Nanobody recognition of nucleoside 2-deoxyribosyltransferase

The target is nucleoside 2-deoxyribosyltransferase: MTKIYLSGPMTGYPESNYPAFQKATNELRDAGHIVYSPHEFMPAGKPTVDQLRKAFAAYCKFICEEAEAIVLLPGWENSLGVSAELALAKNCQLEIIFYTGN

The starting nanobody is: QVQLVESGGALVQPGGSLRLSCAASGFIFSSNKERWYRQAPGKEREWVAGINHFDGDTKYEDSVKGRFTISRDDARNTVYLQMNSLKPEDTAVYYCAKKVLTPNKPPGWYWGQGTQVTVSS

All structures and outcomes here come from computational prediction, not from experiment.

1. S30L/F54R/L101V is predicted to bind worse than the starting design, which remains the reference, the best design so far. The variant cannot be placed reliably on the target. Binder F54, in CDR2, originally lies against target W76, L86 and K90. Arginine may suit that largely nonpolar patch and its lysine poorly, although the other edits could also be responsible.

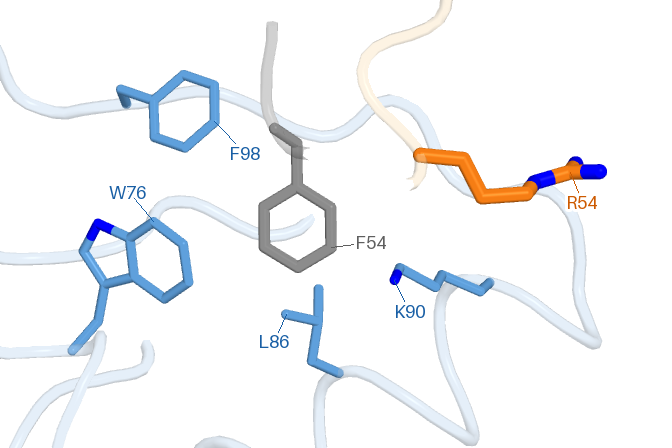
F54R overlaid on the reference pose near target W76, L86, K90 and F98, with the old side chain gray, the new one orange and target residues blue. Each close-up shows one of several predicted models, with close polar atoms joined by dashes; the text goes by what most predictions agree on, which may be fewer bonds.

2. S30V is a far better predicted binder and becomes the reference. This CDR1 position keeps its backbone hydrogen bond to F98 in a target strand, while binder N104 gains one to target M1. Valine favors an extended backbone, so it may steady the pairing with the strand.

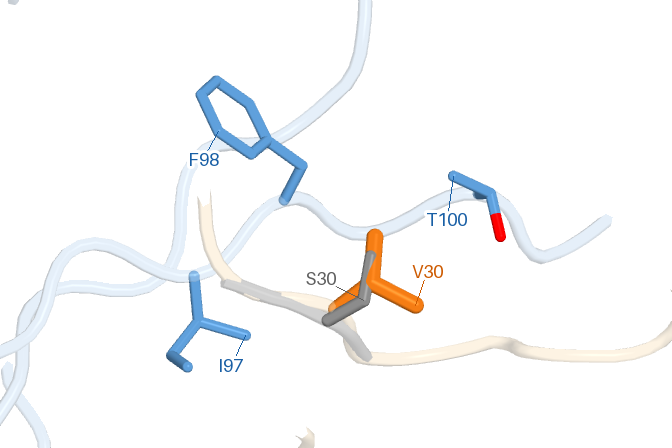
S30V beside target I97, F98 and T100.

3. F54L/K105R/P107G underperforms badly in silico and is dropped. Binder L54 keeps target W76 and F98 and reaches I96, but loses L86 and K90. In CDR3, a hydrogen bond from position 105 to target T2 disappears, as does the contact of position 107 with target E95. Replacing rigid proline with glycine may loosen this loop.

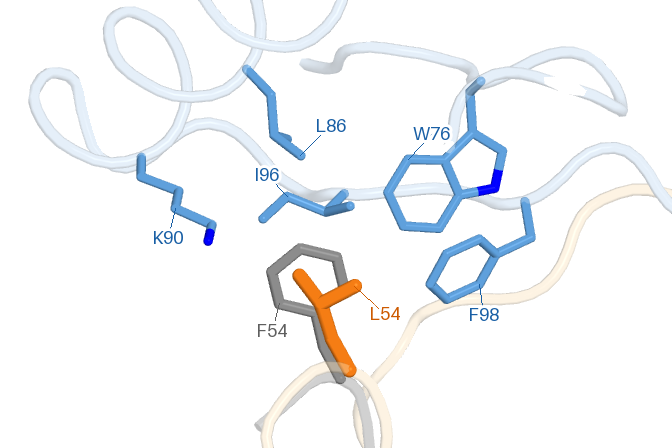
F54L among target W76, L86, K90, I96 and F98.

4. I28L/F54L is predicted to improve binding and becomes the reference. Binder L28, like isoleucine, rests against target Y99 and hydrogen-bonds to T100. Binder L54 now adds target I96 while keeping W76, L86, K90 and F98, and binder V30 settles against F98. Fuller nonpolar packing may explain the gain, though neither edit is isolated. Leucine is evidently tolerated at 54, which shifts suspicion in variant 3 toward CDR3.

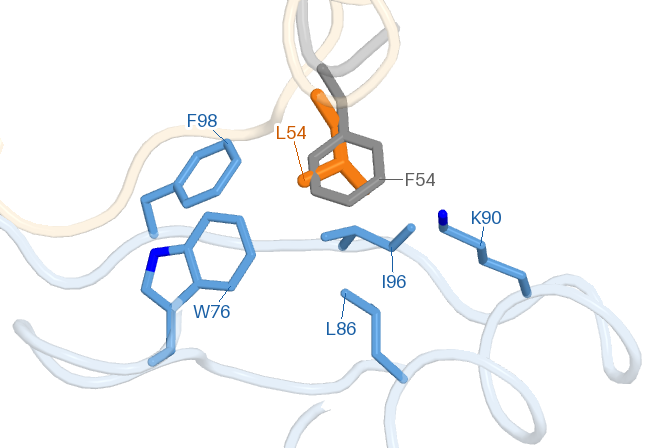
F54L with target W76, L86, K90, I96 and F98.

5. L28N is a poorer predicted binder, so leucine stays. Asparagine retains the contacts with target Y99 and T100, touches G101 and hydrogen-bonds to E27. Elsewhere, binder V30 loses its packing against target F98, and binder N104 its bond to target M1. The new polar contact may not repay these losses and the cost of shedding water.

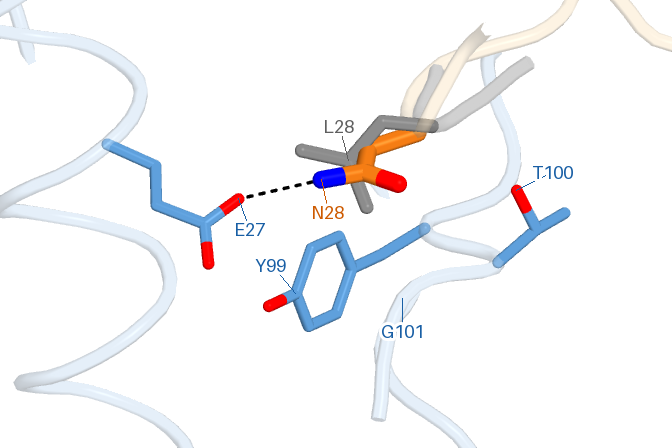
L28N near target E27, Y99, T100 and G101.

6. L54Y/N104D is predicted to impair binding severely and is set aside. No dependable complex emerges, so any explanation is tentative. Tyrosine may be too large and polar for the patch around target W76 and L86. Aspartate adds a charge where binder N104 pairs with the backbone of target M1 and A31.

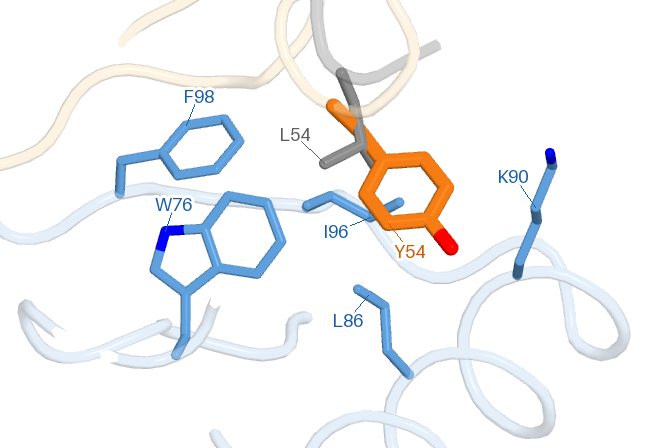
L54Y among target W76, L86, K90, I96 and F98.

7. L28P/K33Y/P107V greatly underperforms the reference in silico. Binder P28 and V107 preserve their predecessors' contacts, but Y33 gives up the salt bridge that binder K33 makes with target E95. That lost charge pair is a plausible cause, alongside losses such as the hydrogen bond from binder F27 to target T100.

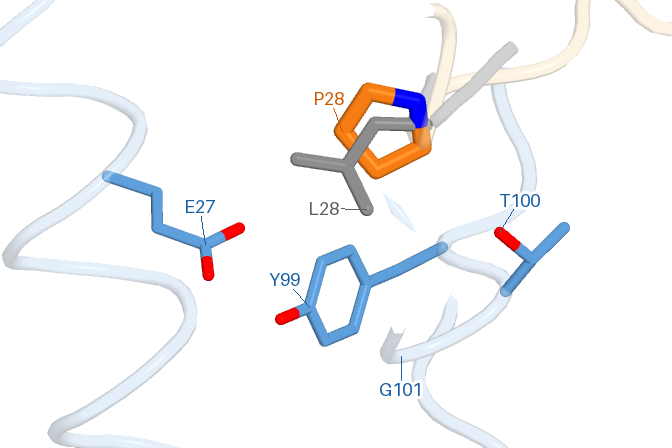
L28P near target E27, Y99, T100 and G101.

8. With L28N/K99H/K105S, the nanobody is predicted to bind far worse, and the reference stands. The variant's placement is uncertain. L28N is already unfavorable alone, and a mostly neutral histidine is unlikely to replace the salt bridge from binder K99 to target E95. Binder K105 has only glancing contacts to lose.

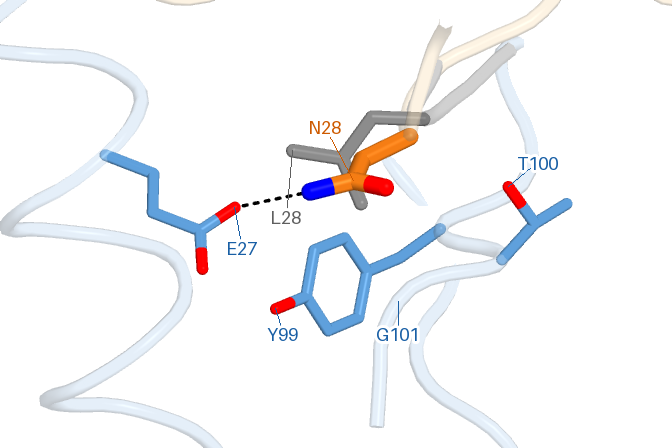
L28N beside target E27, Y99, T100 and G101.

9. T102G/K105R leaves predicted binding about the same and is not adopted. Binder G102 keeps the backbone hydrogen bond to target H33, and R105, like lysine, only grazes the target. Binder P103 loses its contact with target A31, and N104 its bond to target M1, at little apparent cost. This tolerance of R105 leaves P107G the likeliest liability in variant 3.

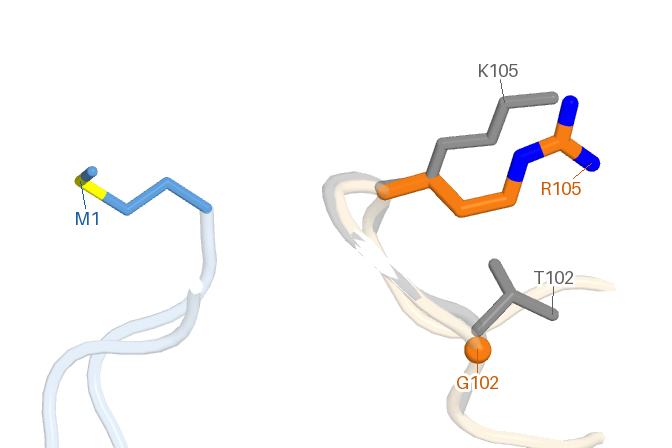
T102G and K105R with target M1.

10. S31L/L54V/P107T is a much poorer predicted binder and is discarded. With no trustworthy pose, contacts cannot settle why. Valine may be too short to span the target patch from W76 to F98, leucine at 31 may crowd the target strand, and threonine at 107 removes proline's restraint on CDR3.

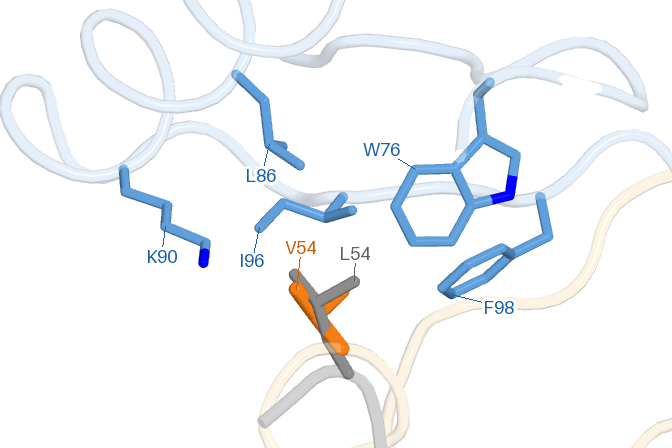
L54V among target W76, L86, K90, I96 and F98.

11. L28R/S31Y is predicted to bind worse than the reference. Binder R28 forms a salt bridge with target E27 but also approaches the like charge of target K23. Binder Y31 lies against target E95 and I97, while binder K99 loses both its packing and its salt bridge with E95. The bulky ring may displace a more valuable partner.

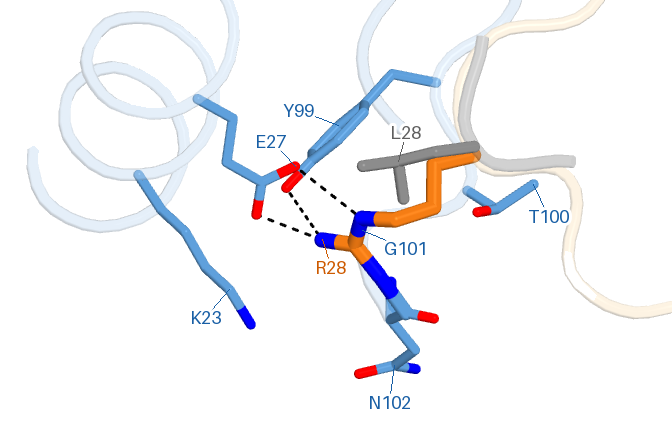
L28R near target K23, E27, Y99 and T100.

12. L28Y/K99L underperforms by a wide margin in silico and is not kept. Binder Y28 still bonds to target T100 but trades Y99 for G101. Binder L99 still touches target E95, yet cannot form a salt bridge. This suggests that position 99 needs charge as well as contact, although the tyrosine may share the blame.

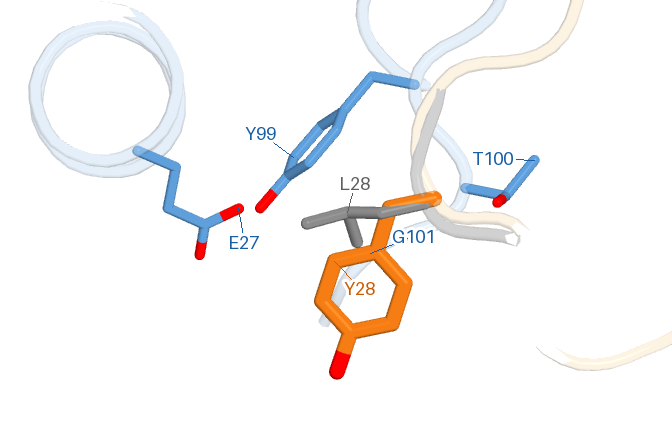
L28Y near target E27, Y99, T100 and G101.

13. L28P/K33R is predicted to impair binding, leaving the reference unchanged. Binder R33 maintains the salt bridge to target E95, while P28 keeps its bonds to target T100 but leaves Y99. The setback is smaller than in variant 7, which also carries P28. That fits a role for positive charge at 33, but retaining P107 could matter too.

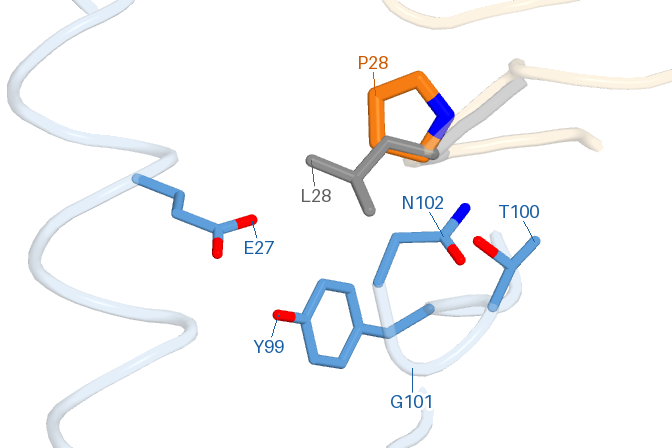
L28P beside target E27, Y99, T100 and G101.

14. F27Y/T102Y/P103D gives a far poorer predicted binder and is rejected. Binder Y27 adds packing against target T100, but Y102 loses the hydrogen bond to target H33, and D103 only skims target A31. The salt bridge from binder K33 to target E95 also goes, along with some CDR1 packing, suggesting a disturbance across both loops.

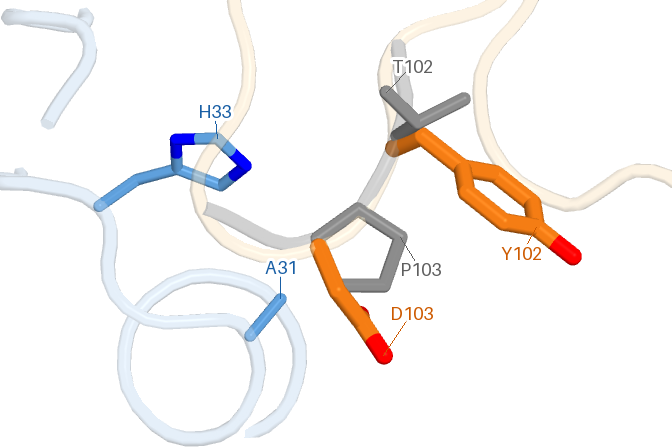
T102Y and P103D beside target A31 and H33.

15. L54N/K99F/L101I is predicted to bind much worse and is also dropped. No reliable binding geometry is found. Asparagine would put a polar amide against target W76 and L86, and phenylalanine removes a charged partner of target E95. Either seems more disruptive than the conservative edit beside target H33.

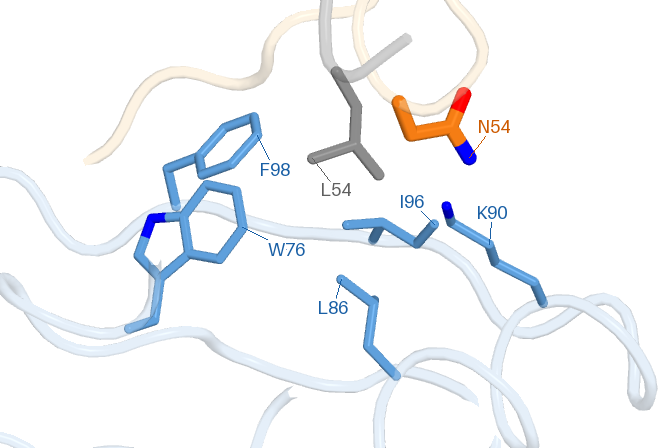
L54N overlaid on the reference pose near target W76, L86, K90, I96 and F98.

16. S31T/H53L/K105R strongly outperforms the reference in silico and replaces it. Binder T31 fits against target E95, which serine only brushes. Binder L53 has less contact with target F98 than histidine had, R105 remains peripheral, and binder L28 loses its packing against target Y99. Threonine, branched like valine, may favor strand pairing, but no edit is isolated and the contacts do not fully explain so large a gain.

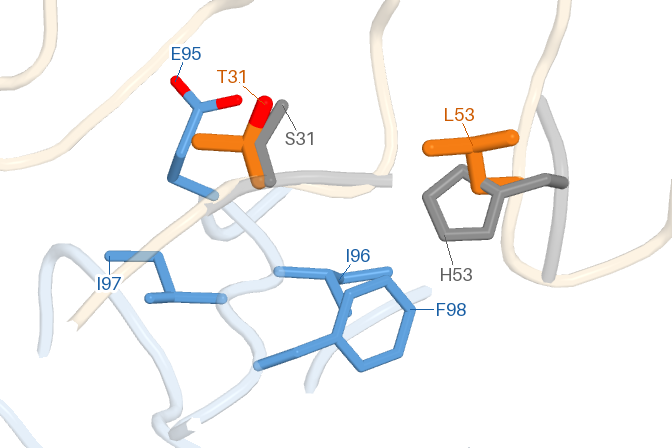
S31T and H53L along target E95, I96, I97 and F98.

Variant 16 is the best design overall and a far better predicted binder than the start. It carries I28L/S30V/S31T/H53L/F54L/K105R: QVQLVESGGALVQPGGSLRLSCAASGFLFVTNKERWYRQAPGKEREWVAGINLLDGDTKYEDSVKGRFTISRDDARNTVYLQMNSLKPEDTAVYYCAKKVLTPNRPPGWYWGQGTQVTVSS

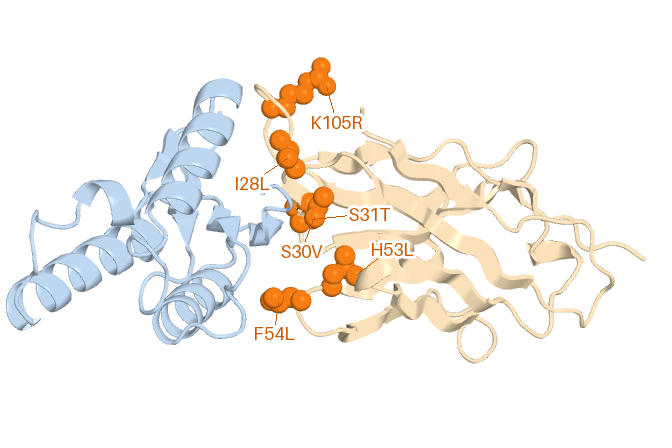
The final complex, with the target pale blue, the binder pale orange and side chains that differ from the start as orange spheres.

The predictions favor a binder whose CDR1 backbone pairs with target I96, F98 and T100. Small branched side chains suit this stretch: valine at binder position 30 and, less certainly, threonine at 31. Leucine is preferred to asparagine at 28. Nonpolar packing comes from binder F29, never edited, against target L28, V71, I97 and Y99, and from leucine at 54 against the patch around target W76, L86 and F98.

Around target E95, the favored designs keep positive side chains at binder positions 33 and 99 and proline at 107, while the CDR3 backbone bonds to target A31 and H33. Mostly on the evidence of combined edits, the predictions argue against removing those charges or that proline, placing polar or shorter residues at 54, and adding bulk at 31 or 102.